Interviewer: The target is the carbon storage regulator from Thioalkalivibrio.

Target sequence: METLDLRVGDSFHLGDDIEVVVVQAGCDGQTRLVANAPGHRVQWVDNELLIDRHIRVRFDENHPGRVLVEAAAPVTVVRGDAR

Starting binder: NPLEGLTTKEKILILHKVLVKELDKQFKLLLKIAKKRGIKISEKEAAKIMVDKAANVFNGMLSSGVDYLNDPEAGRKVMKEAMIEEMEKILAAN

This is the structural model for those sequences.
């Protein structure tokens, strides 16, 4: 499991071709996650992103701005501004 | 071309802003319609339903193979149709 501390407008990469961005919806004021992941299966379900049926990305309920990445197989996680 | 030279992240954030504006417009319309019809809805639950649907639609756009990042107006139209459909479900359920 990987963790990142992110704010609205921040992003991170999963592997070579997935970028996840922290965004904020207007009408409920809550943050969400969106993935630019052409050719991947991405779903927003039960307050998390599910990518390719095995990568789960969600916010930590106990730490504002903390994002949790859990995967069944190793995946490279790189913060968007660390390249 | 106002999108020329922007990073992928900047285009995602621009598209997101366009989509949130459409979501907010449709949510306000939902509340107005519900009030007009005397339908009592939980605004908090309705907002969550609409935003969760919108999040799924946006993620679907970015995985679809269609280049919405360079055509935010096309993305807005897709979001509008999805939000109208979800609003109709909420009104019908109450």
């Amino acid at each position: 499991m990987e963790t990142l501390d992110l704010r609205v407008g921040d992003s991170f990469h999963l592997g070579d071709d997935i970028e996840v961005v922290v965004v904020q919806a207007g009408c409920d004021g809550q943050t969400r996650l969106v993935a630019n992941a052409p050719g991947h299966r991405v779903q927003w379900v039960d307050n998390e992103l599910l990518i390719d049926r095995h990568i789960r990305v969600r916010f930590d309920e106990n730490h504002p701005g903390r994002v949790l990445v859990e995967a069944a197989a190793p995946v490279t996680v790189v913060r968007g501004d660390a390249r | 071309n106002p999108l020329e030279g922007l990073t992928t992240k900047e285009k995602i954030l621009i598209l997101h802003k366009v989509l949130v504006k459409e979501l907010d417009k449709q949510f306000k319309l939902l509340l107005k319609i519900a009030k007009k019809r005397g339908i009592k809805i939980s605004e908090k639950e309705a907002a969550k339903i609409m935003v969760d649907k919108a999040a799924n639609v946006f993620n679907g756009m970015l995985s679809s193979g269609v280049d919405y990042l360079n055509d935010p107006e096309a993305g807005r139209k897709v979001m509008k149709e999805a939000m109208i459909e979800e609003m109709e479900k909420i009104l019908a359920a109450n």

Designer: All structures and binding effects here come from computation, not measurement.

Interviewer: In the first trial, what does changing binder lysine 17 to glutamate and valine 51 to histidine do to affinity?

Designer: It raises predicted affinity, and this becomes the parent sequence. His51, on the second helix, rests against target Ala25 and Asp28 as valine did. Position 17, on the first helix, has no lasting target contact either way. The contacts don't explain the gain, and neither substitution can take sole credit.

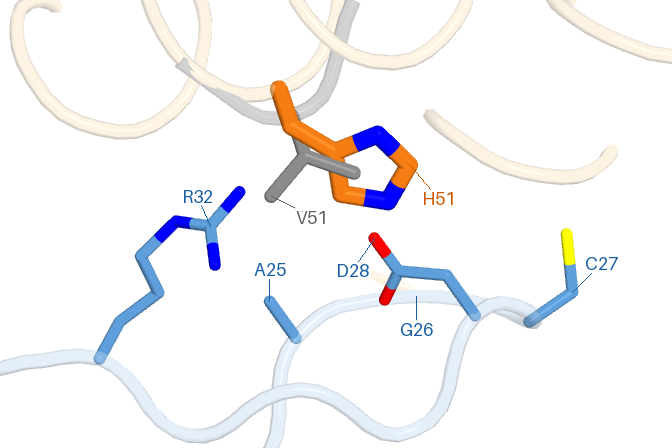
Valine 51 to histidine near target Ala25, Asp28 and Arg32, with the old side chain gray, the new orange and target residues blue. Throughout, dashed lines are the polar contacts of just the one model drawn; the discussion ignores those that don't recur across predictions.

Interviewer: Do histidine 51 to valine and serine 63 to alanine make a better or a worse binder?

Designer: Neither; it is predicted to stay comparable, so the parent sequence stands. Val51 keeps target Asp28 and trades Ala25 for Arg32. Binder position 63 bonds to target Gly39 backbone to backbone, which alanine can do too.

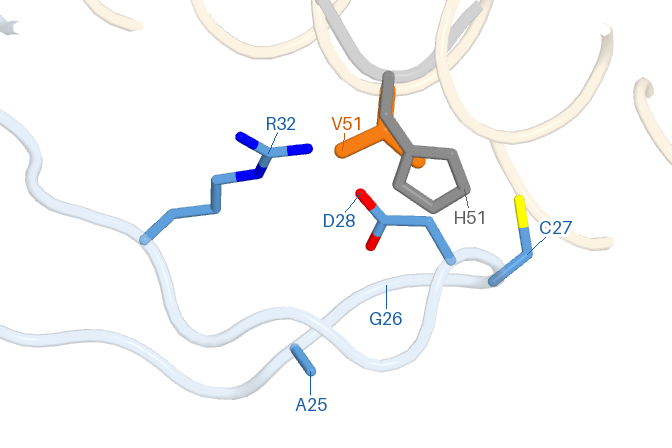
Histidine 51 to valine near target Ala25, Asp28 and Arg32.

Interviewer: After histidine 51 to tyrosine and aspartate 52 to glutamate, does it bind more or less avidly?

Designer: Less avidly in the prediction, so both are dropped. Tyr51 lies against target Cys27 and Asp28. Binder Asp52 hydrogen-bonds to target Trp44, which the longer glutamate only grazes. That loss may matter, though tyrosine could share the blame.

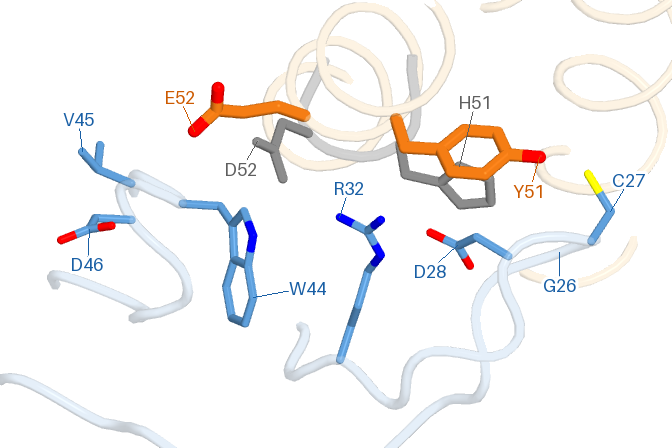
Histidine 51 to tyrosine and aspartate 52 to glutamate near target Cys27, Asp28 and Trp44.

Interviewer: Would histidine 16 to asparagine and alanine 55 to threonine strengthen the grip?

Designer: Yes, modelled binding strengthens, and both join the parent sequence. Asn16, on the first helix, keeps histidine's contact with target Val23 and its hydrogen bond to the Gln24 backbone. Thr55 reaches target Arg32 as well as Trp44, perhaps filling space that alanine leaves, but the two effects aren't separated.

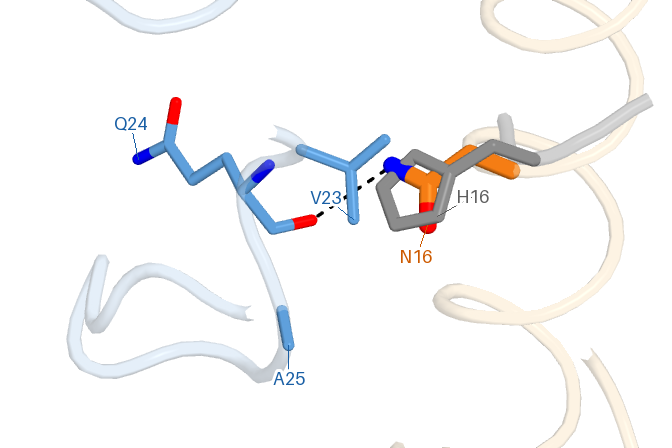
Histidine 16 to asparagine beside target Val23, Gln24 and Ala25.

Interviewer: What do leucine 30 to phenylalanine and threonine 55 to tyrosine do to affinity?

Designer: They leave computed affinity about the same, and neither is kept. Position 30 makes no stable target contact. Tyr55 spreads onto target Val23, Ala25 and Val34, but binder Asp52 loses its hydrogen bond to target Trp44, possibly cancelling any benefit.

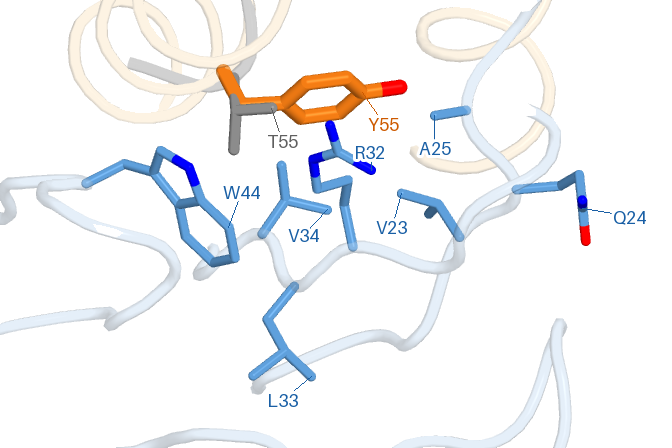
Threonine 55 to tyrosine among target Val23, Arg32, Val34 and Trp44.

Interviewer: Does asparagine 16 to methionine give a better or a worse binder?

Designer: A worse one, by prediction, so asparagine stays. Methionine still meets target Val23, but the hydrogen bond to the Gln24 backbone disappears. Histidine and asparagine both make that bond, which suggests this position benefits from a polar side chain.

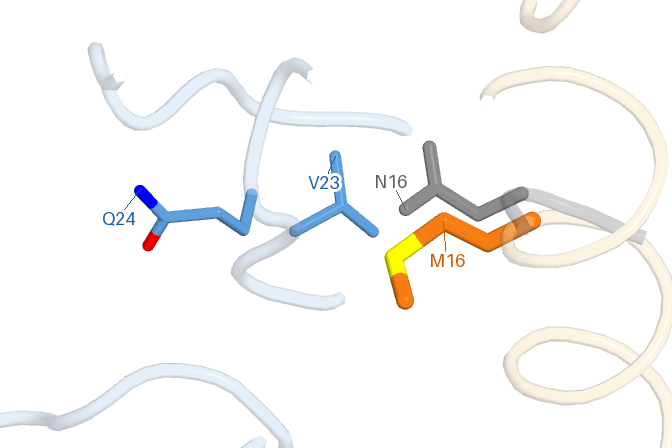
Asparagine 16 to methionine beside target Val23 and Gln24.

Interviewer: After histidine 51 to alanine, is binding more or less avid?

Designer: More avid, as modelled, and alanine enters the parent sequence. Histidine by now only skims the target, whereas alanine sits against its Asp28. Binder Leu23, Asp24 and Phe27 also regain contacts with target Cys27, so the smaller side chain may let this region settle closer.

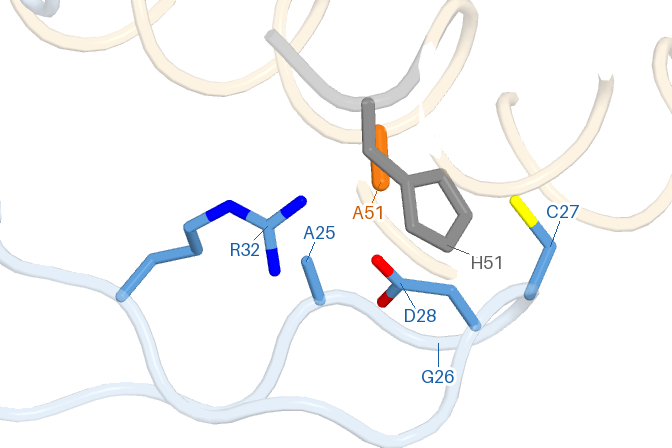
Histidine 51 to alanine near target Cys27, Asp28 and Arg32.

Interviewer: Would threonine 55 to methionine and asparagine 59 to tyrosine tighten the hold?

Designer: No, the predicted hold is far weaker, and both are discarded. Met55 keeps threonine's partners. Binder Asn59 hydrogen-bonds to the target backbone at Leu33 and Ala35, while tyrosine keeps only the Leu33 bond. Binder Leu62 also loses target Val34, Ala35 and Asn36, as though added bulk props the helix away.

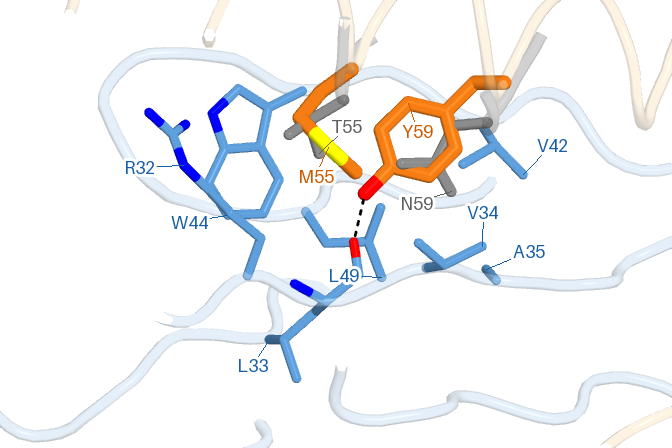
Asparagine 59 to tyrosine and threonine 55 to methionine near target Leu33, Ala35 and Trp44.

Interviewer: How does phenylalanine 58 to tyrosine affect affinity?

Designer: Expected affinity hardly moves, so phenylalanine remains. Either ring leans from the second helix onto target Val34, and the added hydroxyl finds no new partner.

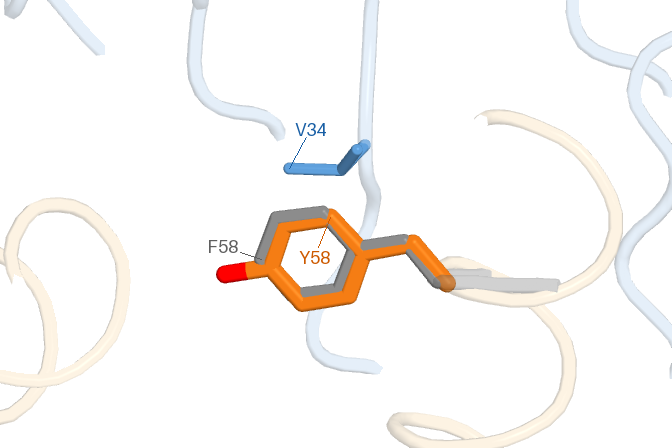
Phenylalanine 58 to tyrosine beside target Val34.

Interviewer: Is the binder better or worse with aspartate 24 to glutamate?

Designer: Neither, by prediction, and aspartate stays. Asp24 touches target Gly26 and hydrogen-bonds to the Cys27 backbone, while glutamate merely brushes both. That bond appears dispensable.

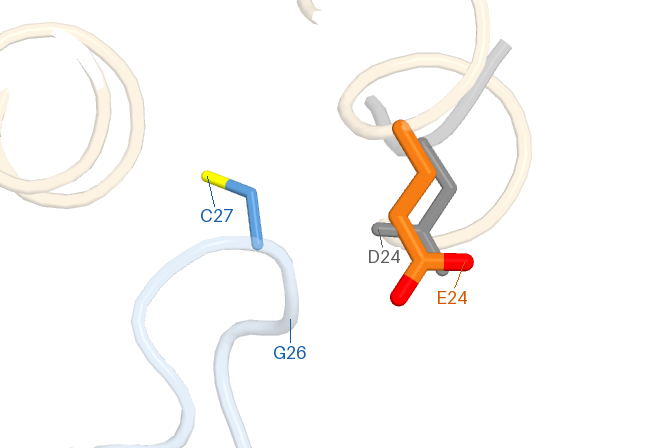
Aspartate 24 to glutamate beside target Gly26 and Cys27.

Interviewer: With alanine 51 to tyrosine and threonine 55 to leucine, does it bind more or less avidly?

Designer: Less avidly, as computed, so the parent sequence stands. Both positions keep their target partners, but binder Leu23, Phe27 and Ala47 all lose target Cys27. Crowding at position 51 is plausible, though this trial doesn't isolate it.

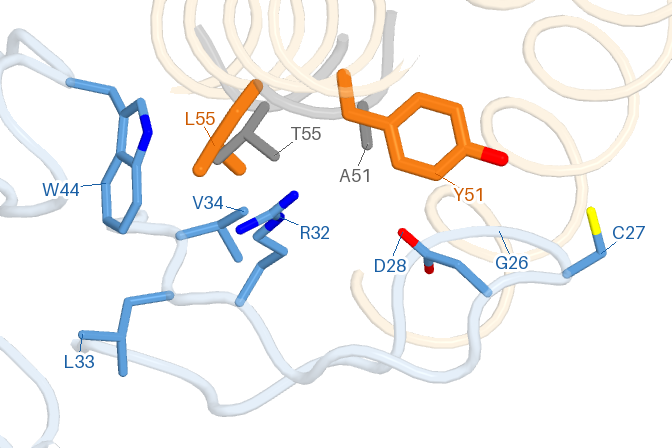
Threonine 55 to leucine and alanine 51 to tyrosine near target Asp28, Arg32 and Trp44.

Interviewer: Would leucine 23 to threonine and asparagine 56 to leucine strengthen the grip?

Designer: No, predicted binding stays roughly where it was, and neither carries forward. Thr23 scarcely reaches target Cys27, where leucine rested, and Leu56 gives up a hydrogen bond to the target's Trp44 backbone. Neither contact seems essential.

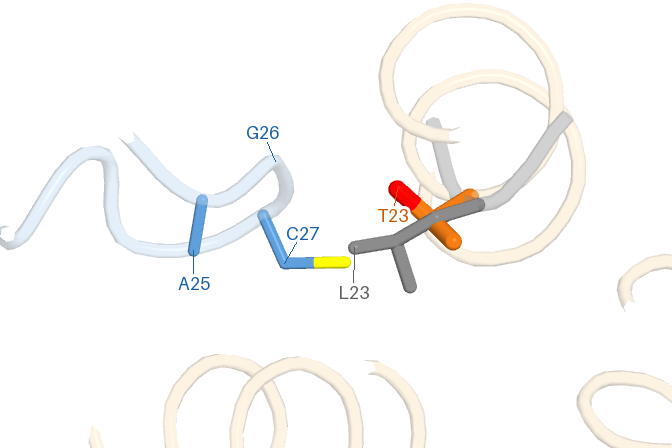
Leucine 23 to threonine near target Ala25, Gly26 and Cys27.

Interviewer: What happens to affinity with serine 42 to aspartate and alanine 46 to serine?

Designer: Little change is predicted, and neither is adopted. Binder position 42 lies in a loop and 46 on the second helix, both without persistent target contact before or after.

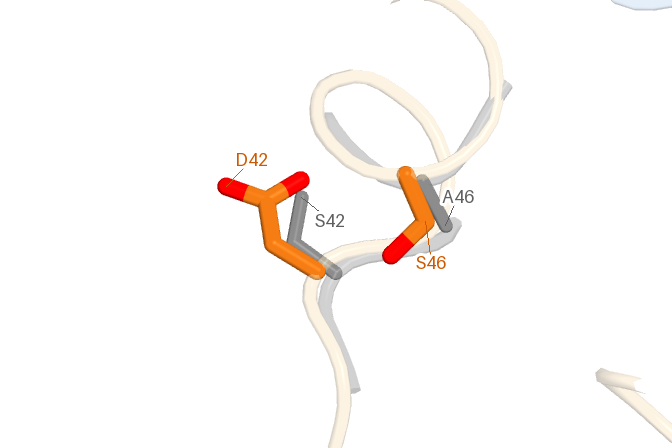
Serine 42 to aspartate and alanine 46 to serine, with no target residue near enough to draw.

Interviewer: Do alanine 51 to threonine and threonine 55 to tyrosine make it better or worse?

Designer: Worse, as modelled, so both are set aside. Thr51 adds target Arg32, and Tyr55 gains target Val23, Ala25 and Val34 but leaves Trp44. Binder Asp52 also loses that tryptophan and sits near the negative charge of target Asp28. Those costs may outweigh the broader contact.

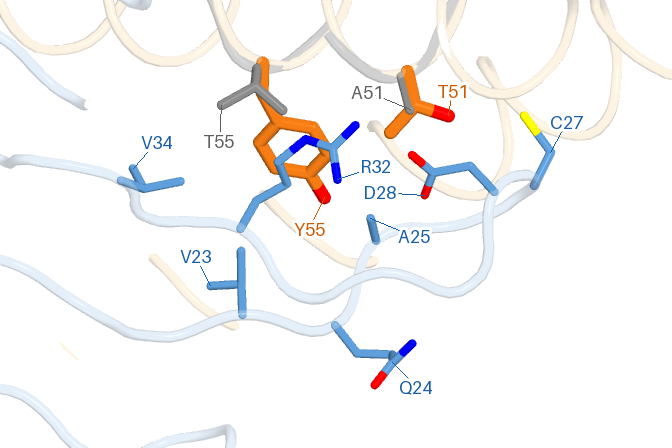
Threonine 55 to tyrosine and alanine 51 to threonine near target Val23, Asp28 and Arg32.

Interviewer: After leucine 62 to tyrosine, is binding more or less avid?

Designer: Less avid in the prediction, so leucine stays. From the second helix, it fits against target Val34, Ala35 and Asn36. Tyrosine loses the valine, suggesting that its long, flat side chain suits this spot less well.

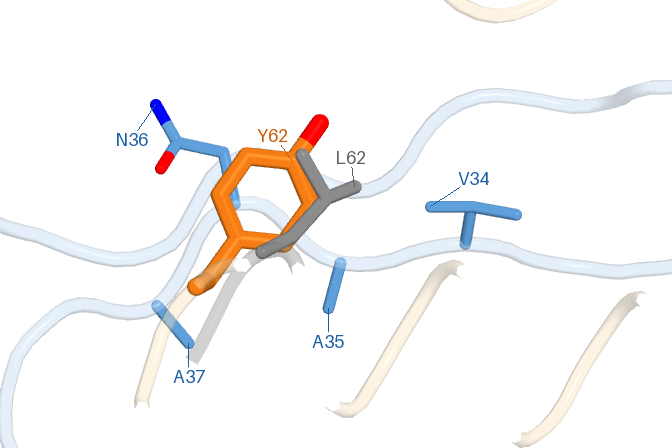
Leucine 62 to tyrosine beside target Val34, Ala35 and Asn36.

Interviewer: Would lysine 9 to isoleucine and aspartate 52 to leucine firm up the grip?

Designer: No, the computed grip weakens greatly, and neither is kept. Binder Lys9 hydrogen-bonds to the target's Gly9 backbone and touches Val21; isoleucine shifts to target Ser11 and Glu19. Leu52 forfeits aspartate's salt bridge with target Arg32 and its hydrogen bond to Trp44. Both substitutions remove polar links, so either could be responsible.

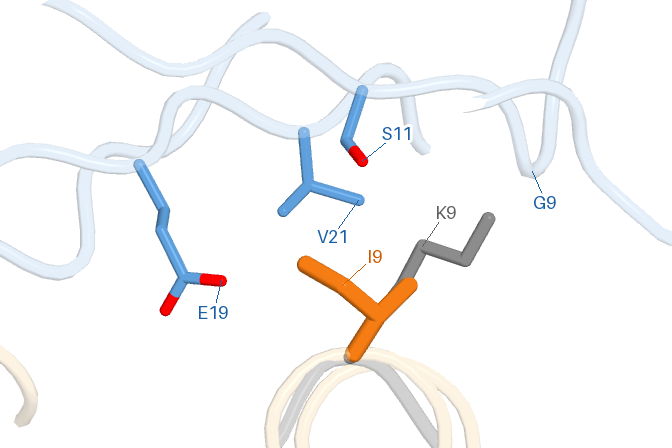
Lysine 9 to isoleucine near target Gly9, Ser11, Glu19 and Val21.

Interviewer: What does isoleucine 12 to arginine do to affinity?

Designer: It sharply reduces predicted affinity, so isoleucine remains. Ile12, on the first helix, nestles against target Val21 and Asn36. Arginine gains a salt bridge with target Glu19 but loses Asn36, and binder Lys9 lets go of target Gly9 and Val21. The charge pair apparently cannot repay the disturbed fit.

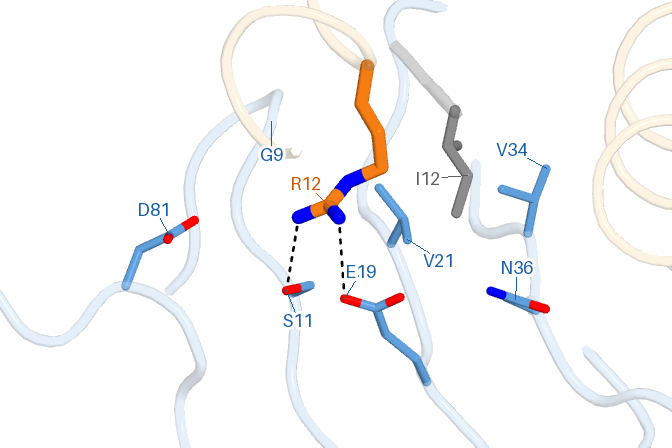
Isoleucine 12 to arginine near target Glu19, Val21 and Asn36.

Interviewer: Does phenylalanine 27 to valine make a better or a worse binder?

Designer: Neither; it is modelled as comparable, and the parent sequence is unchanged. Valine still reaches target Cys27, so an aromatic ring seems unnecessary there.

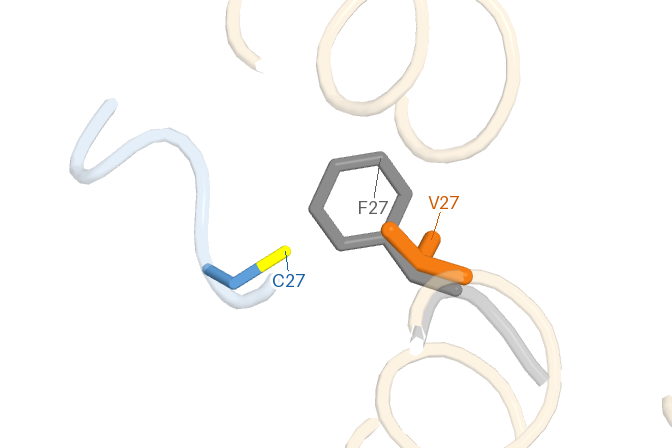
Phenylalanine 27 to valine beside target Cys27.

Interviewer: After lysine 48 to arginine and alanine 51 to tryptophan, does it bind more or less avidly?

Designer: Less avidly, by prediction, and both are dropped. Arg48 loses lysine's hydrogen bond to target Asn47, although that bond also vanishes in trials with little effect. Trp51 spreads across target Ala25 through Asp28 and Arg32, while binder Leu23 loses target Cys27. Bulk is a suspect, but it isn't isolated.

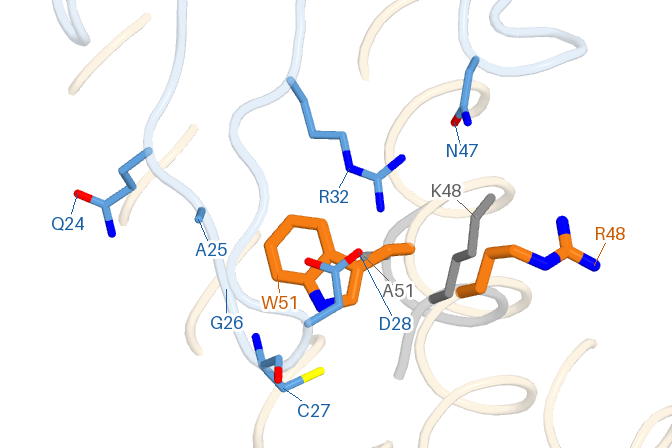
Alanine 51 to tryptophan and lysine 48 to arginine near target Cys27, Asp28, Arg32 and Asn47.

Interviewer: Which design comes out best overall?

Designer: The one carrying histidine 16 to asparagine, lysine 17 to glutamate, valine 51 to alanine and alanine 55 to threonine. It is predicted to bind far better than the start, with a confidently modelled interface.

Final sequence: NPLEGLTTKEKILILNEVLVKELDKQFKLLLKIAKKRGIKISEKEAAKIMADKATNVFNGMLSSGVDYLNDPEAGRKVMKEAMIEEMEKILAAN

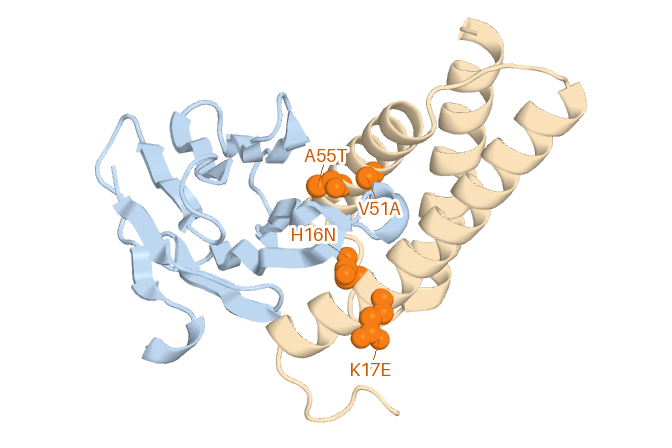
The final complex, with the target pale blue, the binder pale orange and side chains that differ from the start as orange spheres.

Interviewer: So what does this target want from a binder?

Designer: On the binder's first helix, the predictions favor hydrophobic Ile12 against target Val21, flanked by hydrogen-bond donors, Lys9 and Asn16, that can reach the target backbone.

On the second helix, they favor small Ala51 against target Asp28, short, acidic Asp52 for target Arg32 and Trp44, and compact Thr55 beside that same pair. They also favor the amide of Asn59 for the target backbone at Leu33 and Ala35, and aliphatic Leu62 against target Val34. The evidence for binder positions 9, 52, 55 and 59 is less direct, since it comes from paired substitutions.

Binder positions 23, 24, 27, 56 and 58 tolerate the changes tried. The predictions disfavor bulk at 51, arginine at 12, methionine at 16, tyrosine at 59 or 62, and making 9 and 52 hydrophobic together. A side chain that touches more of the target can still leave predicted binding weaker when its neighbors lose their contacts.